The binder covers a surface of methionyl-tRNA formyltransferase that is made mostly of loops. At one end is a long loop rich in arginine, proline and glycine, with a glutamate and a lysine nearby. At the other is a patch where an isoleucine and aromatic side chains lie among lysines. Every structure and binding outcome here is a computational prediction, and none comes from an experiment.

Target sequence: MILVFCGTPRFAVPSLEHIVRAGHDVRLVVTQPDRPKGRGMGLAFSPVKDAALALNLPVTQPEKIKNNEEFRAQLSAIAPDAIIVVGYGRIIPQWMIDLPPLGNINVHASLLPKYRGAAPIQWAIAMGEAVTGVTTMKIDAGLDTGDMLLQAEMPIAPEDTSESLAPRLAELGAELLVETLARLEGGVIAAVPQNHAEHTLAPILKKEDGQIDFHRSAQEILNRLRGFTPWPGAFTQFRGKGFFIHQARAVAATLEPGELRIEGENLLVGAGHNTALELLEIQLEGKKRMPARDFINGYRPNSADKLGRLSS

Starting binder, a 72-residue minibinder: MKVLAALGTEKADFYVVKLSDGEILVGFTDKEDNIYEFPLEDADDFFDFINQIMFEDDEQLEEFKKAVEKAR

Modelled complex:
């Protein structure tokens, strides 16, 4: 098929590479403008731009697309069969949704209608899902609300973080996209409306999402730690200073939520629902990561200490 | 597009840019190269957002905030 590909981040790169490898005619790659990266004012290419140049594909980088007559004329002259949109980072205007006869096709890193929004990988892990996946869908005017084409599942391993899972979902999404396009070309697929009543949200993450609520069970806290690694992480306060938990495990112990206890070299904290965590690796604000034993030796927590915000 | 200011950190690369139509944006890219941008008139919302995601190097952040205010 004749395609236009829109994408910016690393997650989008496998999709571009796979549709080219499958023999599709990618006539134009659309990515956001180059951005400053590192120290200084030097510009860097987006990952999609790097991939497009390595594949000898034409690139355009409009600052804006909604009311851009030159860009609209460019896409109209290509007359693409479909437009592929993966992590591009712009709202797709209605004229662009309507332009290709097969629509604008998106790869979303969740099993829609669950986890609509900017952080589907993170929230699926944080909410304790055992299975996530990717969905191909037709873009409409809503936020991840369009009719679904195909889905593929992926198990979430107990040790997975968002950082470990994202590259595997990007590859699975690329494979699903190639299959989706093959079926669209063959006329053997129909888009299916989402069951909108079953939707859940995956909003953009904020620092406050990483604040630990010790009234949650130990498993719920661990799920959020994994889902929000590397950012925003899982943190609380110790003696009024930021206290990050980098590694922990659930243990059998009876502690009040936020209560610290030392058992030999082991640092325990109470969680909700009669559960507890053993803290294995922590980091105080402005310090390096350390094993729990070094924290115990250096800071000597006692029975008066709790994790959490100090009362005013 | 013209870069008016930039700050690279371990977690994100922050910037102020002037578009060809004269609009000024303040924003950042994360380590997965996702882009988050705000119009300059919303710079206070941007500062609230980056204070939520930044834990380090308050001096560099203060220099970047000065550059954003200079662009107003």
């Amino acid at each position: 098929m004749i395609l236009v590909f829109c994408g910016t981040p690393r997650f989008a790169v496998p999709s571009l590479e796979h549709i080219v490898r499958a023999g599709h005619d990618v006539r134009l790659v659309v990515t956001q403008p180059d951005r400053p990266k590192g120290r200084g004012m030097g510009l860097a290419f987006s990952p999609v731009k790097d991939a497009a140049l390595a594949l000898n594909l034409p690139v355009t980088q409009p600052e804006k697309i909604k009311n851009n007559e030159e860009f609209r004329a460019q896409l109209s002259a290509i007359a693409p069969d479909a437009i592929i949109v993966v992590g591009y980072g712009r709202i797709i205007p209605q004229w662009m949704i309507d332009l290709p006869p097969l629509g604008n096709i998106n790869v979303h890193a969740s099993l829609l209608p669950k986890y609509r929004g900017a952080a589907p990988i993170q929230w699926a892990i944080a909410m304790g899902e055992a299975v996530t996946g990717v969905t191909t869908m037709k873009i409409d005017a809503g936020l991840d609300t369009g009719d679904m084409l195909l889905q593929a599942e992926m198990p979430i391993a107990p040790e997975d973080t968002s950082e470990s899972l994202a590259p595997r979902l990007a590859e699975l999404g690329a494979e699903l996209l190639v299959e989706t396009l093959a079926r669209l070309e063959g006329g053997v697929i129909a888009a299916v409306p989402q069951n909108h009543a079953e939707h859940t949200l995956a909003p953009i993450l904020k620092k406050e999402d990483g604040q630990i609520d010790f009234h949650r069970s130990a498993q719920e806290i661990l799920n959020r730690l994994r889902g929000f690694t590397p950012w925003p992480g899982a943190f609380t306060q110790f003696r009024g200073k930021g206290f990050f938990i980098h590694q922990a495990r659930a243990v059998a112990a009876t502690l009040e939520p936020g209560e610290l206890r030392i058992e030999g070299e082991n640092l325990l904290v109470g969680a909700g629902h009669n559960t507890a965590l053993e803290l294995l690796e922590i980091q105080l604000e402005g310090k390096k990561r350390m094993p729990a034993r070094d924290f115990i030796n250096g800071y000597r927590p006692n029975s008066a200490d709790k994790l959490g915000r100090l009362s005013s | 597009m013209k870069v008016l200011a930039a700050l690279g950190t371990e977690k994100a690369d922050f910037y102020v840019v002037k578009l060809s139509d004269g609009e000024i944006l303040v924003g950042f890219t994360d380590k997965e190269d996702n882009i988050y941008e705000f119009p300059l008139e919303d710079a206070d919302d941007f500062f609230d957002f980056i204070n939520q995601i930044m834990f380090e190097d308050d001096e560099q952040l203060e220099e970047f905030k000065k550059a954003v205010e200079k662009a107003r």

In the starting model, the binder's strands meet the long loop. Binder Y15, T29, I35 and E37 gather around target R35, while binder V3 rests against target P36, M41 and L43. Binder S20 hydrogen-bonds to target E63, and binder D21 and E23 form salt bridges with target K64. At the other patch, binder Y36, I53 and F55 touch target I204, W231 and F244, respectively. All mutations are in the binder, and each step starts from the best design so far.

## Step 1: A6Y and D21E

Relative to the starting design, A6Y with D21E makes the predicted interaction weaker. Binder A6, in the first strand, lies against target P36 and M41. Tyrosine keeps those contacts, reaches target K37 and G38, and hydrogen-bonds to the G38 backbone. However, binder G8 and D13 lose their own hydrogen bonds to G38, which suggests that the large ring displaces an existing fit.

Binder E21 also lacks the salt bridge to target K64, and binder M1 loses its backbone hydrogen bond to target E63. This step cannot separate the mutations, and neither is kept.

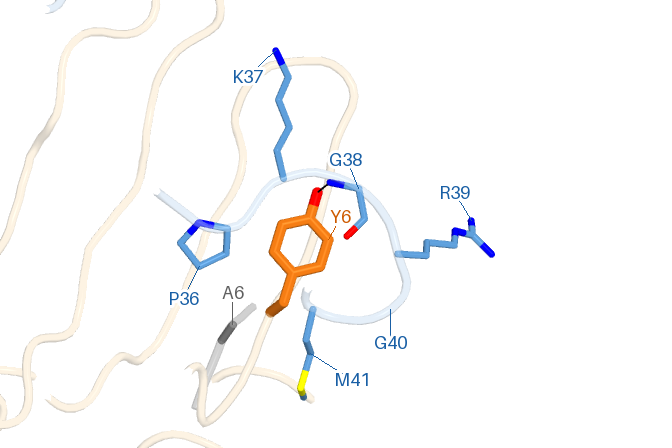
Binder A6Y beside target P36, K37, G38, R39, G40 and M41, with the old side chain gray, the new one orange and the target residues blue. Throughout, dashed lines are the polar contacts of just the one model drawn; the text goes by what most predictions agree on, which may be fewer bonds.

## Step 2: V3L and Y15L

The variant with V3L and Y15L is predicted to perform far worse than the best design so far. In the binder's first strand, L3 still touches target P36 but no longer M41 or L43. In the second strand, L15 stays against target R35 and P36, but it has no hydroxyl to supply tyrosine's hydrogen bond to R35. The backbone bond between binder G8 and target G38 goes too. Either mutation could loosen the hold on the long loop, and both are dropped.

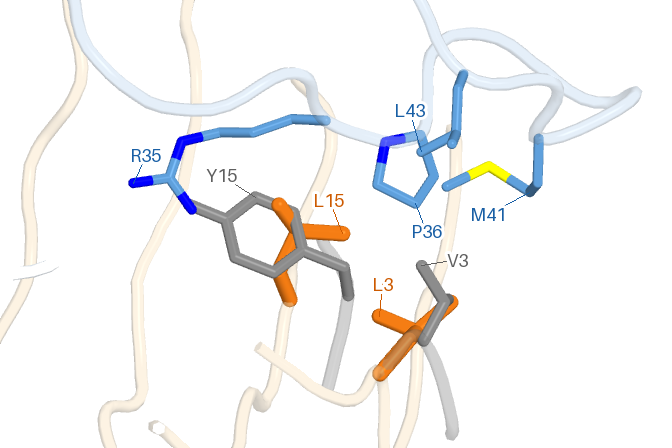
Binder Y15L and V3L with target R35, P36, M41 and L43.

## Step 3: L19E

For L19E, the computed result is parity with the best design so far. Binder L19, in the second strand, leans on target E63. Glutamate keeps that contact and gains a salt bridge to target R35, but it puts a negative charge next to E63, and binder Y15 loses its hydrogen bond to R35. The gain and the costs plausibly cancel. Leucine stays.

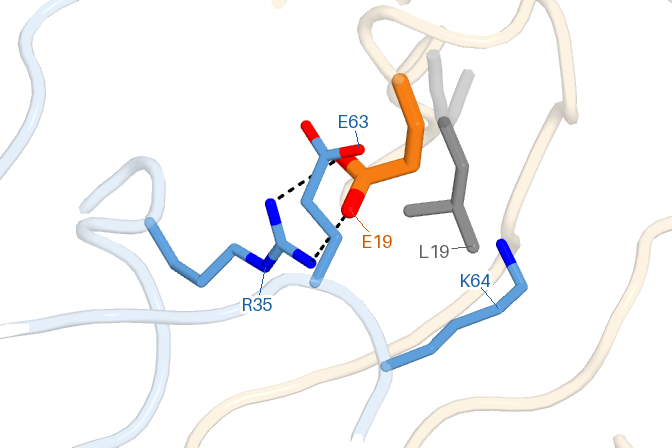
Binder L19E with target R35, E63 and K64.

## Step 4: I35E and Q60D

Once I35E and Q60D are introduced, the design is expected to be a weaker binder. Binder I35, in the fourth strand, fits against target Q32 and R35. Glutamate still touches Q32 but exchanges the packing against R35 for a salt bridge, and binder T29 also loses contact with R35. Arginine offers a hydrocarbon stem and a flat face as well as a charge, and covering them may matter more here than adding an acid.

In the binder's second helix, Q60 grazes target R39, whereas D60 has no lasting contact. Either mutation may contribute, and neither goes forward.

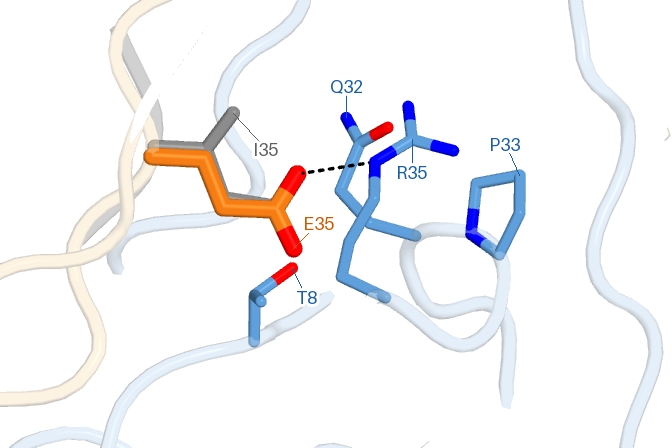
Binder I35E with target T8, Q32, P33 and R35.

## Step 5: L19V

Following L19V, the binder is predicted to hold the target more weakly. Valine touches target E63 as leucine does, but the surroundings change. Binder M1 and G8 lose their backbone hydrogen bonds to target E63 and G38, and binder E37 comes close to the like charge of E63. The shorter, branched side chain may let the sheet settle less favorably. The mutation is discarded.

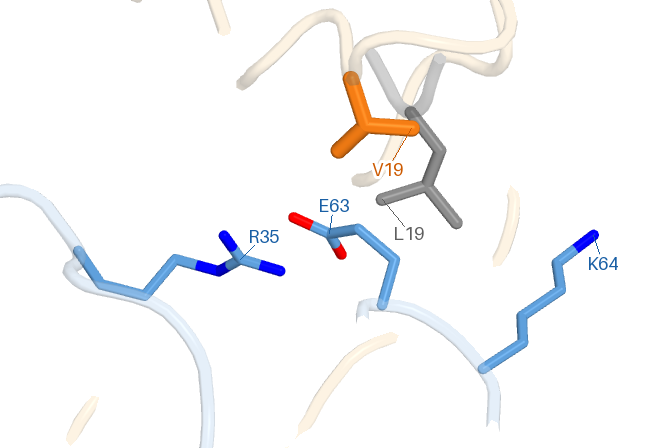
Binder L19V with target R35, E63 and K64.

## Step 6: T29V and N51K

Relative to the best design so far, T29V with N51K makes the modelled interaction neither stronger nor weaker. Valine has nearly the shape of threonine and keeps the third strand's contact with target R35, so the hydroxyl seems dispensable. Binder K51 gives up the faint contact that asparagine has with target K207, and binder D33 loses its salt bridge to target K37. Neither mutation is kept.

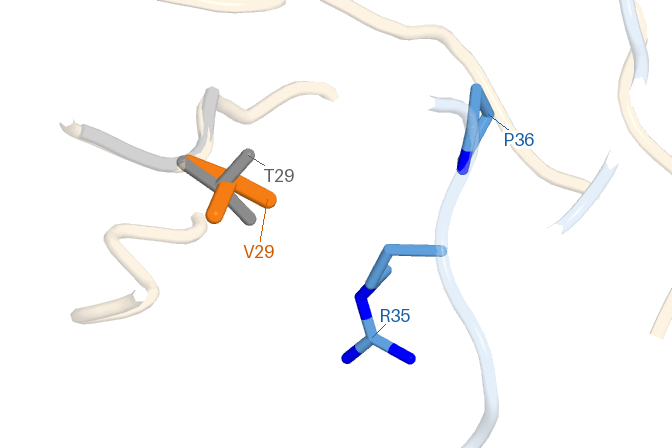
Binder T29V with target R35 and P36.

## Step 7: F55Y

The F55Y variant is predicted to perform on par with the best design so far. Binder F55, in a loop, lies against target K207 and F244. The more polar tyrosine ring meets target K288 instead, and binder Q52 leaves K207. One resting place appears to be about as good as the other. Phenylalanine stays.

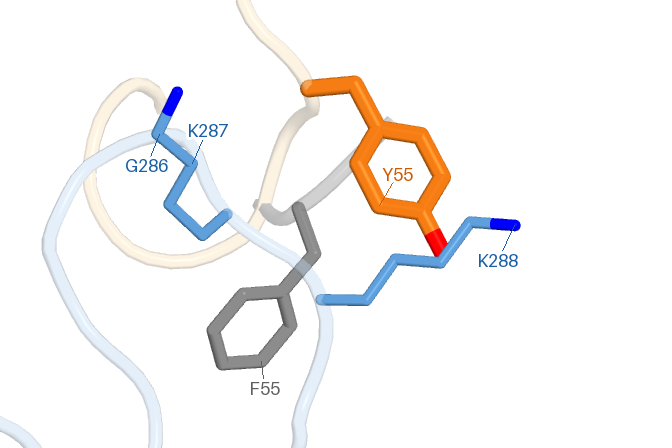
Binder F55Y with target G286, K287 and K288, the old binder overlaid on the new pose.

## Step 8: S20R

For S20R, predicted binding comes out level with the best design so far. Binder S20 sits in a loop and hydrogen-bonds to target E63 through both backbone and side chain. Arginine preserves the backbone bond and replaces the other with a salt bridge. Desolvating and ordering a long, charged side chain has a cost, which may offset the attraction. The starting design remains the best so far.

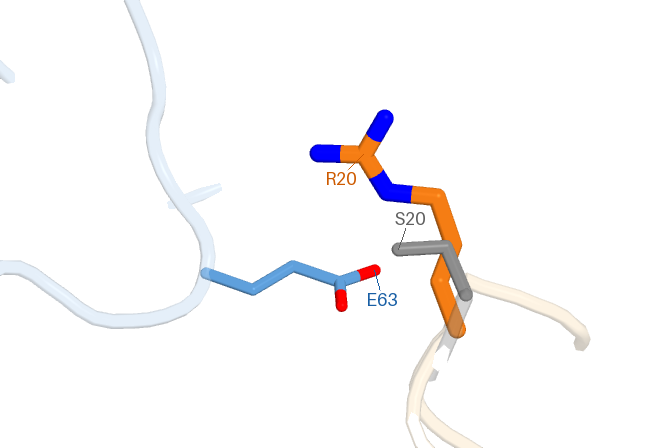
Binder S20R with target E63.

## Step 9: P39K and D42N

With P39K and D42N in place, the design becomes a tighter binder in the prediction. Position 39 is in the binder's fourth strand and position 42 in a loop, and neither has a lasting target contact before or after. Elsewhere, binder M1, V17 and N51 gain contacts with target R35, P36 and F244, respectively, while binder A6, Q52 and I53 lose theirs with target P36, K207 and W231.

These exchanges do not clearly explain the gain. Proline lacks a backbone NH and often distorts a strand, so removing it may help the sheet, but its effect cannot be separated from that of D42N. Both mutations are carried forward.

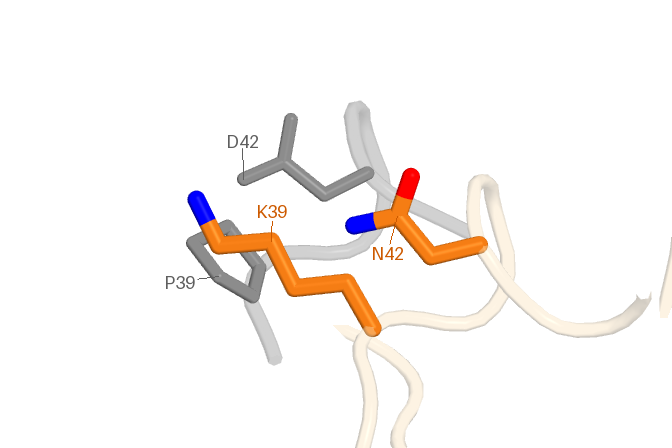
Binder P39K and D42N, with no target residue near enough to be drawn.

## Step 10: E32Q and I53T

After E32Q and I53T, the binder is expected to bind about as strongly as before. Both positions are in binder loops. Glutamine removes a like-charge approach to target E163 and keeps the backbone hydrogen bond to target R10. Threonine touches target F244 and Q283, just as isoleucine does in the best design so far. The main contacts survive, and the repulsion may have been minor. Neither mutation is adopted.

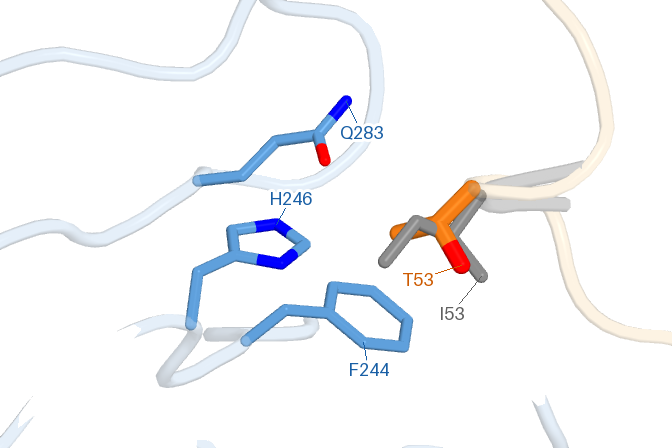
Binder I53T with target F244, H246 and Q283.

## Step 11: V3A and F47H

Compared with the best design so far, V3A with F47H weakens the computed interaction. Binder V3 spans target P36, M41 and L43, whereas the smaller alanine reaches only M41. In the binder's first helix, histidine loses the glancing contact of F47 with target K207, and nearby binder F49 and N51 leave target I204 and F244.

Alanine here and leucine in step 2 both cover less of the long loop than valine, which suggests a preference for its size and shape, although neither is tested alone. Both V3A and F47H are dropped.

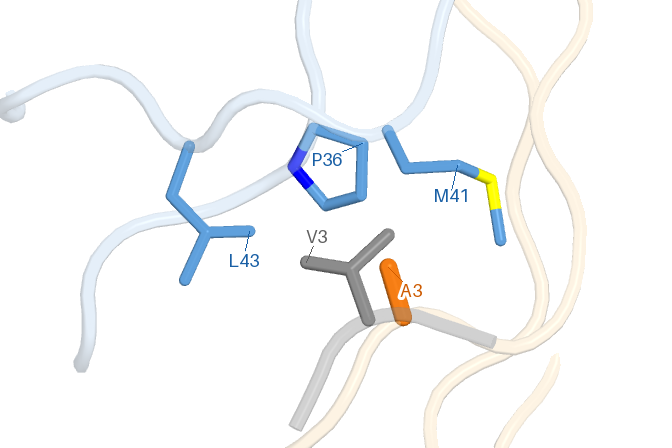
Binder V3A with target P36, M41 and L43, the old binder overlaid on the new pose.

## Step 12: D21E

On its own, D21E is predicted to perform as well as the best design so far. Glutamate is one methylene longer than aspartate, and this time it retains the salt bridge to target K64. That points to A6Y as the likelier cause of the loss in step 1, though the rest of the binder now differs slightly. Aspartate stays.

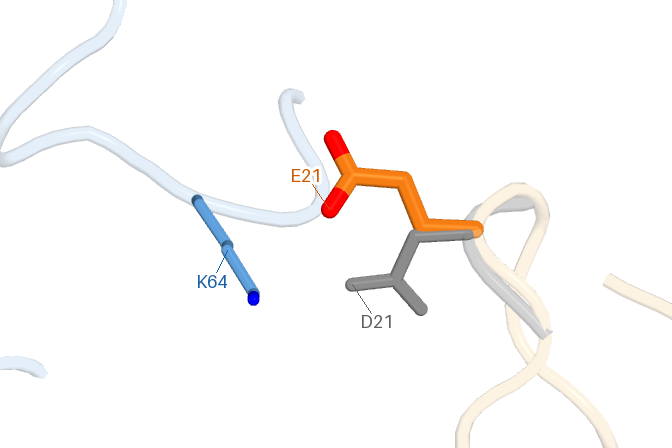
Binder D21E with target K64.

## Step 13: Y15Q and L19F

For Y15Q with L19F, the predicted result is a loss of binding relative to the best design so far. Binder Q15 touches target P36 but has neither tyrosine's hydrogen bond to target R35 nor its packing there. Binder F19 keeps leucine's contact with target E63 and adds K64. Binder V3, V17 and T29 lose contacts with target L43, P36 and R35, respectively.

As in step 2, the loss accompanies removal of Y15, which suggests that its ring and hydroxyl help organize this region. L19F may also contribute, and neither mutation is kept.

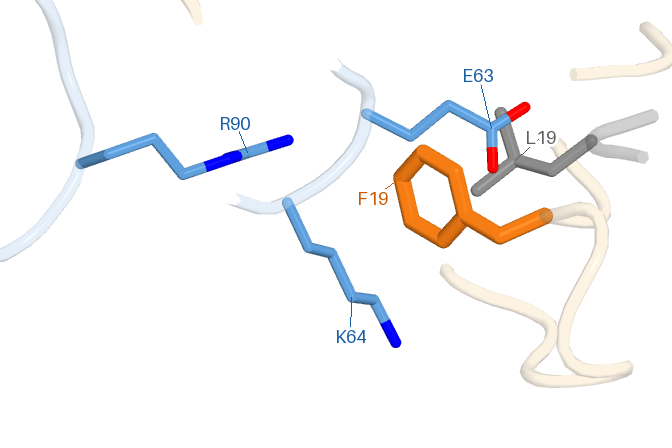
Binder L19F with target E63, K64 and R90.

## Step 14: F49M

Once F49M is introduced, the design is predicted to be a tighter binder. In the binder's first helix, methionine rests against target I204 and W231 as phenylalanine does, but the backbone at this position now hydrogen-bonds to W231 and to the backbone of target K207. The backbones of binder F47 and D48 also gain hydrogen bonds to K207, and binder I35 picks up target T8.

A likely reading is that the flexible side chain preserves the hydrophobic contact while letting the main chain approach in a way the rigid ring does not. F49M is carried forward.

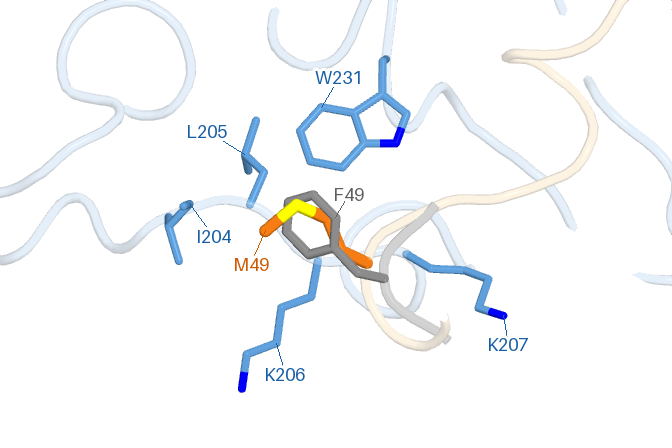
Binder F49M with target I204, L205, K206, K207 and W231.

## Step 15: N34F

Following N34F, modelled binding is about as strong as before. Binder N34, in the fourth strand, touches target P9, and phenylalanine extends the contact to target F11. The contacts do not show why the added hydrophobic surface brings no clear benefit. Asparagine stays.

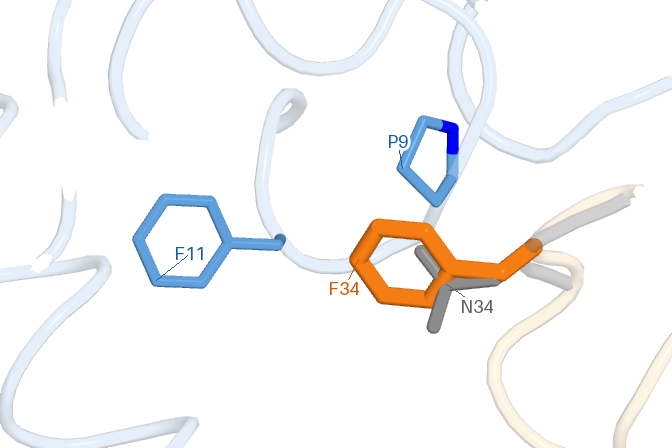
Binder N34F with target P9 and F11.

## What the target wants from a binder

The best design overall is the one from step 14, carrying P39K, D42N and F49M. It is predicted to bind far better than the starting design, and its interface is modelled with confidence.

Final binder sequence: MKVLAALGTEKADFYVVKLSDGEILVGFTDKEDNIYEFKLENADDFFDMINQIMFEDDEQLEEFKKAVEKAR

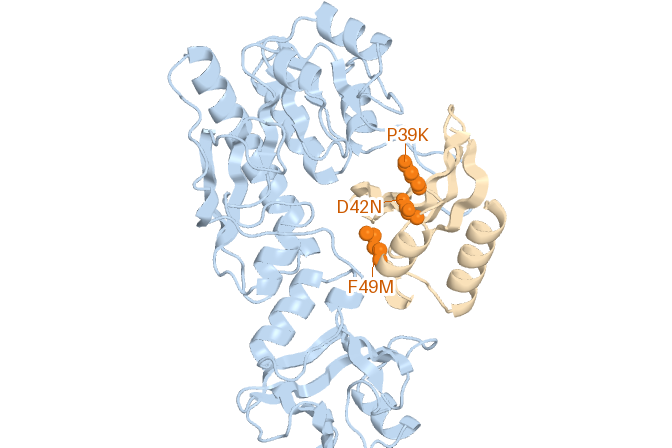
The whole final complex, with the target pale blue, the binder pale orange and the side chains changed by P39K, D42N and F49M as orange spheres.

On the target's long loop, the predictions favor a close fit around R35 and P36. In the binder, that means valine at 3, tyrosine at 15, isoleucine at 35 and a small branched residue at 29, with E37 supplying the opposite charge. A small residue at 6 appears to leave room for binder G8 and D13 to hydrogen-bond to target G38. These preferences are inferred from paired mutations.

Near target E63 and K64, the predictions accept leucine or glutamate at binder position 19, serine or arginine at 20, and either acid at 21. At target I204, K207 and W231, they favor methionine over phenylalanine at binder position 49, combining hydrophobic contact with backbone hydrogen bonds. Away from the interface, they favor binder K39 and N42 as a pair.

The predictions disfavor valine at binder position 19 and, less certainly, a bulky residue at 6, an acid at 35, a change of size at 3 and the loss of tyrosine at 15. An added salt bridge or aromatic contact is not enough by itself to improve predicted binding, so each new contact should be weighed against the ones it displaces.